# Mutating a nanobody against an HPt domain-containing protein

The starting design is a nanobody modelled against a helical face of an HPt domain-containing protein from Rhodospirillales. All structures and mutation effects here come from computation, not experiment.

Target: MPQPPPSPSEPPPANATPCDREILDMEPMLRNFGGPGPTVTMLYALFLENADELSRVLNERLALGDLDGVRLAAHSAAGAARTAGAGRVADLFGSVEEAALRGDAAVMRRDAAALDRALADVKILIARI

Starting nanobody: EVQLVESGGGLVQAGGSLRLFCAASGFTVSRFTMAWLRQAPGKRREWVALITKSGRTAYADSVKDRFTISRDNAKNTVSLQMNSLKPEDTAIYFCARLQYLQFDLWGQGTQVTVSS

Backbone model:
């Protein structure tokens, strides 16, 4: 029997704002480092500095064709983004890591190019804390 | 080989003080965020204090104003001064390196026991 075609993208749940939670879910950071306050604020500032640094390194390695360098930077950044609760950023870094491992230059470049906007969205939400 | 070794643990009376030390080898502590964590019997490991590359510090609420984290770059060590100790502070204390918001290197820990 023929397989049905894939479903279109699911709409967001009616009672949630999945866009905001995909951008930044504070729960992992609060669980690990206590409630809202100066410590969590400082750690988010550290996250943004680290993510900016790793994104620069990733793009430098990509321009040089250094796939292992791309993989290592993306791996570290994905881990940091998961701890910060920045799921979309983590997914993009994870996709770049996987693309570098398999040599998929098109996916690697596409998803690396999306990081600037994904990080800018996180910065907006962090600024509202 | 990259290593962290804690020392300075022991038995102390409630209200007393103790200073822990963490010696690093194979890397320079001033280039990383360093932290102390602790694990009491039957509990999960919890964060206690951290010091960033620039020297900014942060503390868990349970130890704030009693504990002080500091760094000695010449000796490549991190220390934790613990004052006004309580029985609740009894735990194995671990030094750790935080890189990219993940603890990627741990010492083996030093036991601190605070008797009432």
């Amino acid at each position: 029997m023929p397989q049905p075609p894939p479903s279109p993208s699911e709409p967001p749940p009616a009672n949630a704002t999945p866009c905001d939670r995909e951008i930044l879910d504070m729960e992992p950071m609060l669980r690990n480092f206590g409630g809202p306050g100066p410590t969590v604020t400082m750690l988010y500032a550290l996250f943004l500095e680290n993510a900016d640094e790793l994104s620069r390194v990733l793009n430098e390695r990509l321009a040089l064709g250094d796939l292992d360098g791309v993989r290592l930077a993306a791996h570290s950044a994905a881990g940091a983004a998961r701890t910060a609760g920045a799921g979309r950023v983590a997914d993009l870094f994870g996709s770049v890591e996987e693309a570098a491992l398999r040599g998929d230059a098109a996916v690697m470049r596409r998803d690396a190019a999306a990081l600037d906007r994904a990080l800018a969205d996180v910065k907006i939400l962090i600024a509202r804390i | 080989e990259v290593q962290l070794v804690e020392s300075g643990g022991g038995l102390v009376q409630a209200g007393g003080s103790l200073r822990l030390f963490c010696a690093a080898s194979g890397f320079t502590v001033s280039r990383f965020t360093m932290a102390w964590l602790r694990q009491a019997p039957g509990k999960r490991r919890e964060w206690v204090a951290l010091i960033t590359k620039s020297g900014r510090t942060a503390y868990a609420d349970s130890v704030k104003d009693r504990f002080t984290i500091s760094r000695d770059n010449a000796k490549n060590t991190v220390s934790l001064q613990m004052n006004s100790l309580k029985p609740e502070d009894t735990a194995i204390y671990f030094c750790a390196r935080l890189q990219y918001l993940q603890f990627d290197l741990w010492g083996q820990g030093t036991q601190v026991t605070v008797s009432s």

Numbering runs sequentially along each chain, not by an antibody scheme. The nanobody's framework residue W47 rests against target F33 and T39. In its CDR2 loop, T52 and R56 meet target M42, and A58 meets target T39. In CDR3, Y100 lies across target N50, L54 and S76, and Q102 covers target G79. Between them, L101 nestles among target F47, A80, T83 and A84, its backbone hydrogen-bonded to that threonine.

## 1. F103T

F103T, in CDR3, ranks far worse than the starting design. Neither side chain holds a steady target contact, so direct contacts do not explain the drop; perhaps the ring supports the loop's shape. Elsewhere, binder R56 leaves target M42, and the backbone of binder Y59 gains a hydrogen bond to target T39.

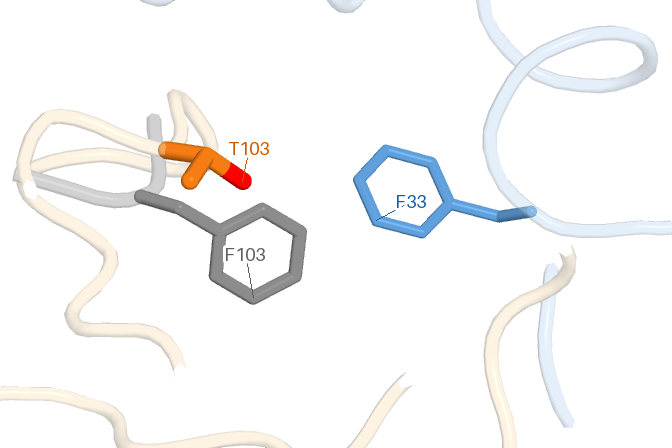
F103T beside target F33, with the old side chain gray, the new one orange and the target blue. Here and below, any dashes link polar atoms that lie close in one sampled model; the text goes by what most predictions agree on, which may be fewer bonds.

## 2. L101W

With L101W, predicted affinity falls sharply. Leucine fits among target F47, A80, T83 and A84, whereas the tryptophan mutant cannot be placed reliably. This largely nonpolar hollow is probably too small for a double ring.

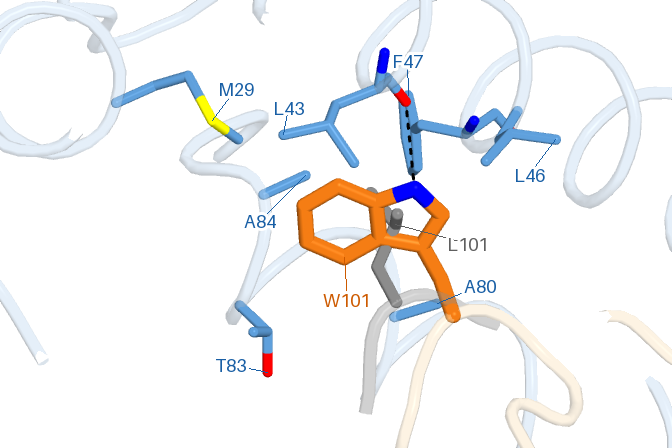
L101W among target M29, L43, L46, F47, A80, T83 and A84.

## 3. L50I

The CDR2 mutation L50I ranks about level with the starting design, which remains the current lead. Leucine grazes target M42 and L43, and isoleucine grazes target F33 and M42, an apparently even trade of light hydrophobic contacts.

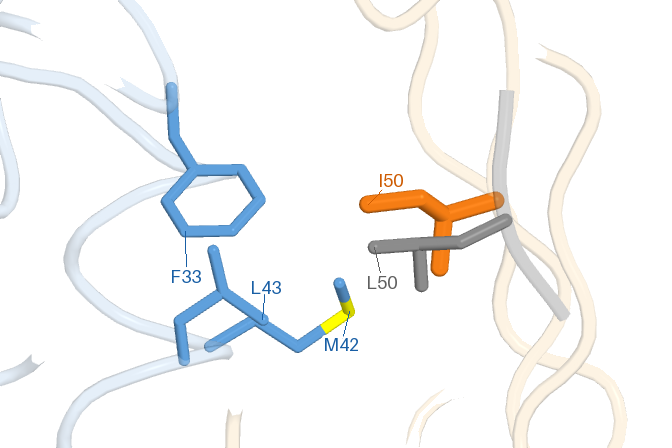
L50I with target F33, M42 and L43.

## 4. Y59N/Q102E

Computed binding goes down with Y59N/Q102E. In CDR2, both Y59 and N59 only brush target T39. Binder position 102 exchanges its contact with target G79 for a hydrogen bond to target T83, while binder Y100 and L101 gain target A80 and M29, respectively. Partly burying a charge may cost more than these contacts repay, though either mutation could be responsible.

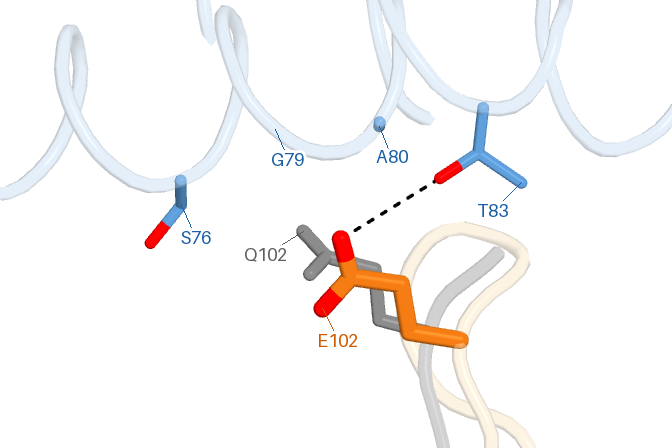
Q102E with target S76, G79, A80 and T83.

## 5. T52F/Q102H

T52F/Q102H leaves predicted affinity essentially unchanged and is not kept. Binder position 52 moves from target M42 to L46, and position 102 lets go of target G79. As the pose shifts, framework R44 hydrogen-bonds to the backbone of target G34 and P36, W47 swaps target F33 for P38, and binder R56 and A58 lose their contacts. Gains and losses seem to cancel.

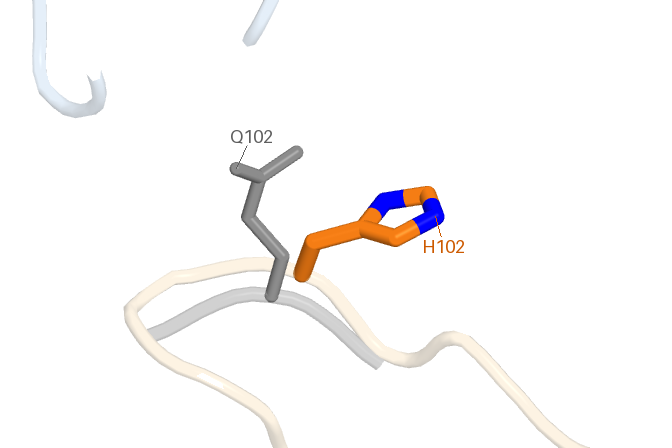
Q102H, with the old binder laid onto the new pose and no target residue close enough to draw.

## 6. T52N

T52N underperforms in silico. Threonine leans on target M42, but asparagine finds no lasting partner, plausibly because a polar amide suits methionine poorly. The pose shifts, separating binder R56 from target M42 and binder Y100 from target L54 and S76.

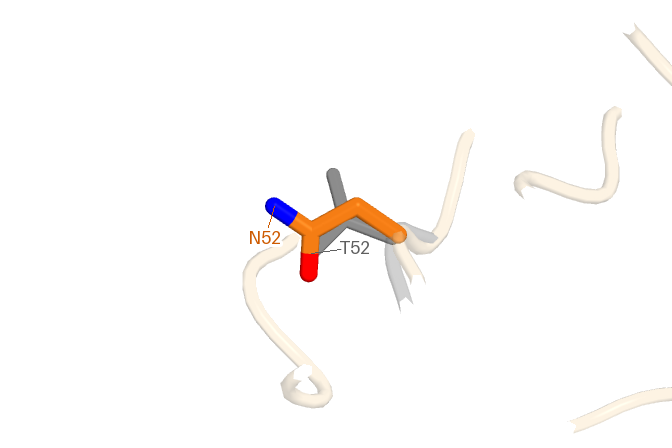
T52N, with the old binder laid onto the new pose and no target residue within drawing range.

## 7. T33W

In CDR1, T33W sends computed binding steeply down. Threonine just reaches target L46, and with tryptophan the nanobody has no dependable placement. A light contact need not mean there is room for a large ring.

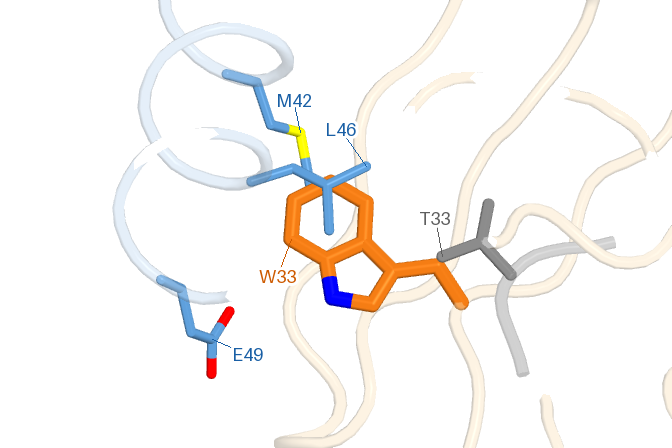
T33W with target M42, L46 and E49.

## 8. L50F/Y100R

The double mutant L50F/Y100R ranks worse. Binder F50 presses against target M42 and L46, where leucine made only glancing contacts. R100, however, gives up tyrosine's hold on target N50, L54 and S76 and merely skims target T83. The pose shifts, with framework contacts forming at target G34, P38 and T39 while binder W47, R56 and A58 each lose an old partner. A flexible, charged chain may be a poor substitute for a flat ring.

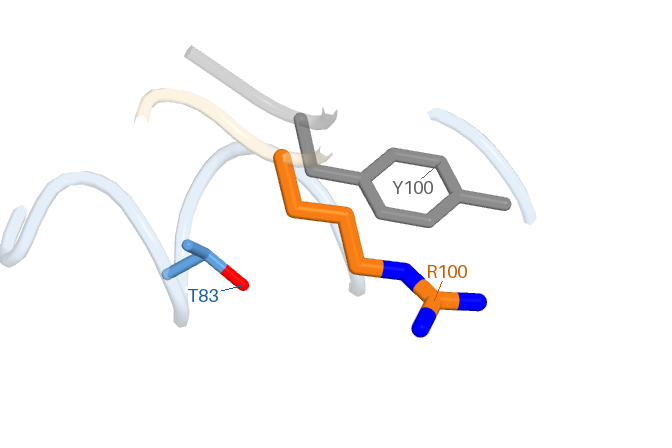
Y100R near target T83, with the old binder laid onto the new pose.

## 9. Y100T/F103Q

Predicted affinity falls a long way with Y100T/F103Q. Two CDR3 rings disappear, including the one spanning target N50, L54 and S76, and no trustworthy pose emerges. Since F103T alone is damaging, the loss cannot be pinned on binder position 100.

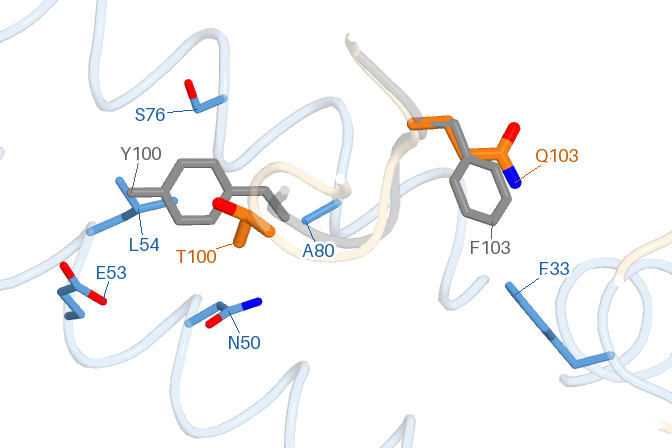
Y100T/F103Q laid onto the earlier pose, with target F33, N50, E53, L54, S76 and A80.

## 10. L50F/Y100L

L50F/Y100L underperforms heavily in silico. The pose is too uncertain to say what replaces the old contacts. Mutant 8 also carries L50F and loses less, so in that background leucine fares worse than arginine at binder position 100. Hydrophobicity alone apparently cannot replace tyrosine on this partly polar patch.

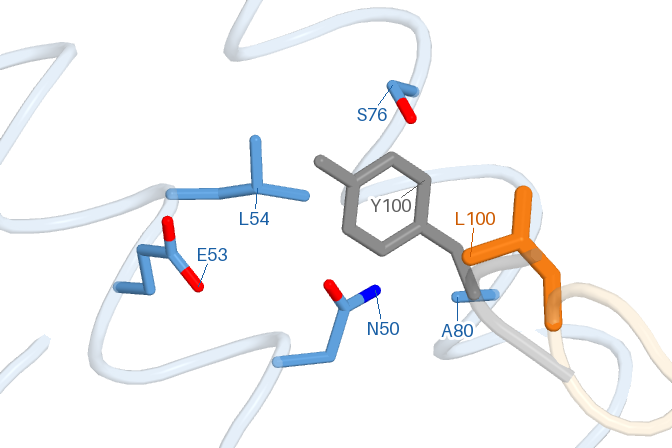
Y100L with target N50, E53, L54, S76 and A80.

## 11. T52L/L98M

Predicted affinity rises with T52L/L98M, which becomes the current lead. Binder L52 keeps the contact with target M42, now through a wholly nonpolar side chain. In CDR3, M98 lightly reaches target F33, where leucine had no consistent contact, and binder L50 settles against target L43. Closer hydrophobic packing is a likely reason, though neither mutation is tested alone.

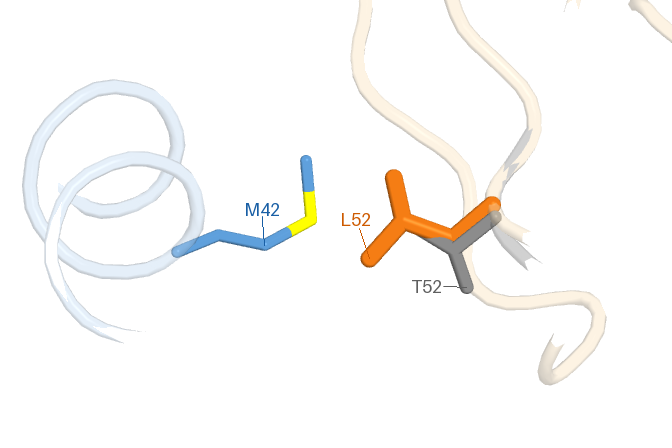
T52L beside target M42.

## 12. A58S/M98L

A58S/M98L ranks worse than the current lead and adopts a different pose. Serine loses alanine's contacts with target T39 and M42, while the restored leucine meets target L43 instead of F33. A hydroxyl may fit badly at binder position 58, but losing the methionine could also matter.

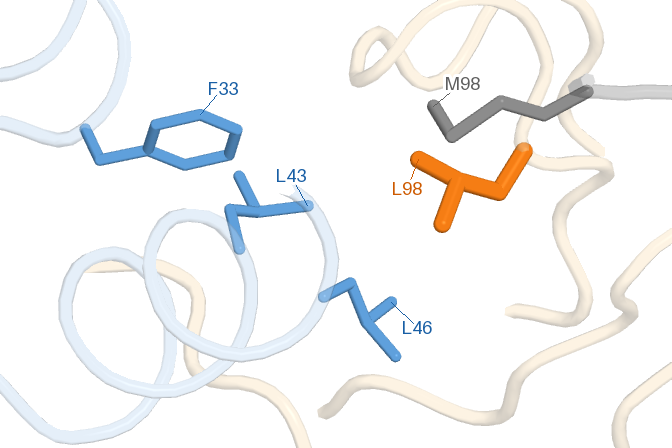
M98L with target F33, L43 and L46.

## 13. R56Q

Computed binding goes up with R56Q, and the mutation is carried forward. Both side chains lie against target M42, so the contacts do not explain the gain. A neutral residue may simply sit more comfortably beside methionine.

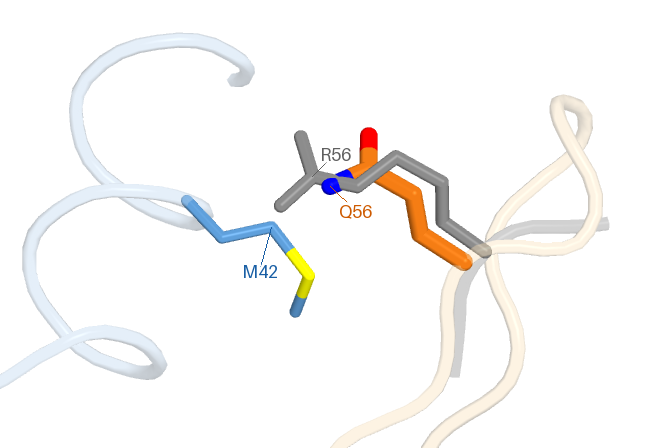
R56Q beside target M42.

## 14. R31S

R31S makes no appreciable difference to the ranking and is left behind. Neither arginine nor serine steadily engages the target from this CDR1 position.

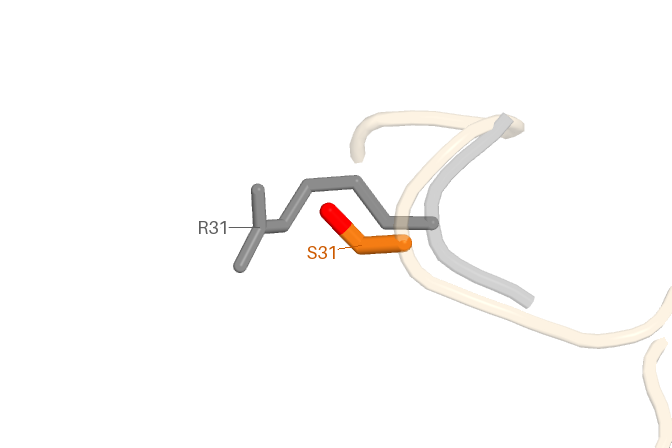
R31S, with no target residue near enough to show.

## 15. S54G/A58G

S54G/A58G outperforms the current lead in silico, and both mutations stay. Binder position 54 has no stable target contact before or after, and G58 touches target T39 and M42 more lightly than alanine did. The contacts do not account for the gain; glycine may let CDR2 adopt a less strained backbone.

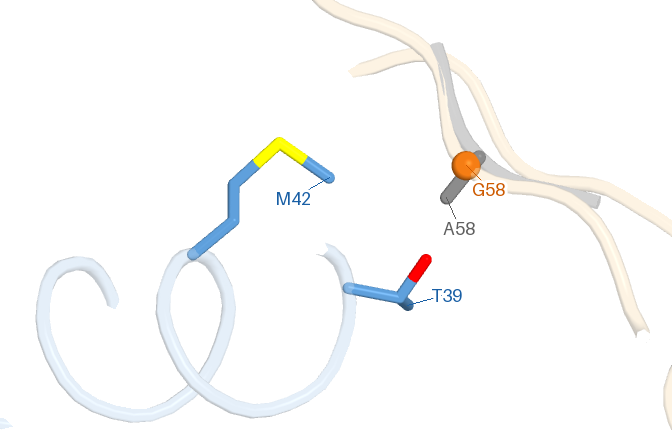
A58G with target T39 and M42.

## The final design and what the target wants

The best design carries T52L/S54G/R56Q/A58G/L98M. It ranks far better than the start, and its interface is confidently predicted.

Final nanobody: EVQLVESGGGLVQAGGSLRLFCAASGFTVSRFTMAWLRQAPGKRREWVALILKGGQTGYADSVKDRFTISRDNAKNTVSLQMNSLKPEDTAIYFCARMQYLQFDLWGQGTQVTVSS

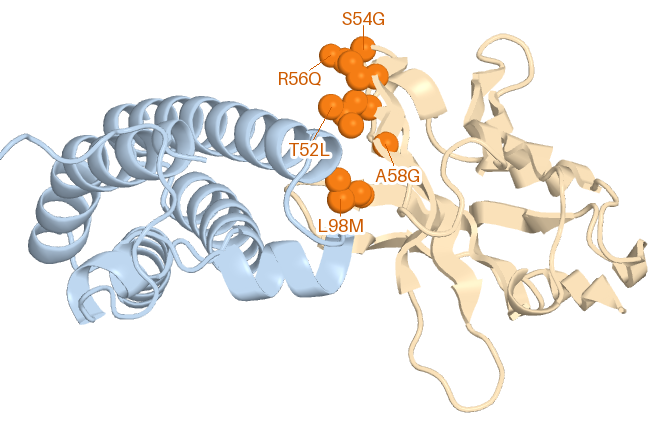
The final complex, with the target pale blue, the binder pale orange and side chains that differ from the start as orange spheres.

The predictions favor keeping the core of CDR3. That means tyrosine at 100, across target N50, L54 and S76, and leucine at 101, against target M29, L46 and F47 with a backbone hydrogen bond to target T83. Binder Q102 covers target G79, while F103 ends up joining binder W47 and L50 around target F33.

In CDR2, they favor uncharged side chains around target M42: nonpolar leucine at 52 and glutamine at 56. Glycines at 54 and 58 and CDR3's M98 also fit, though these, like L52, are supported only by paired mutations. The predictions argue against tryptophan at 33 or 101, asparagine at 52 and small or polar replacements for F103, and, less directly, against replacing Y100.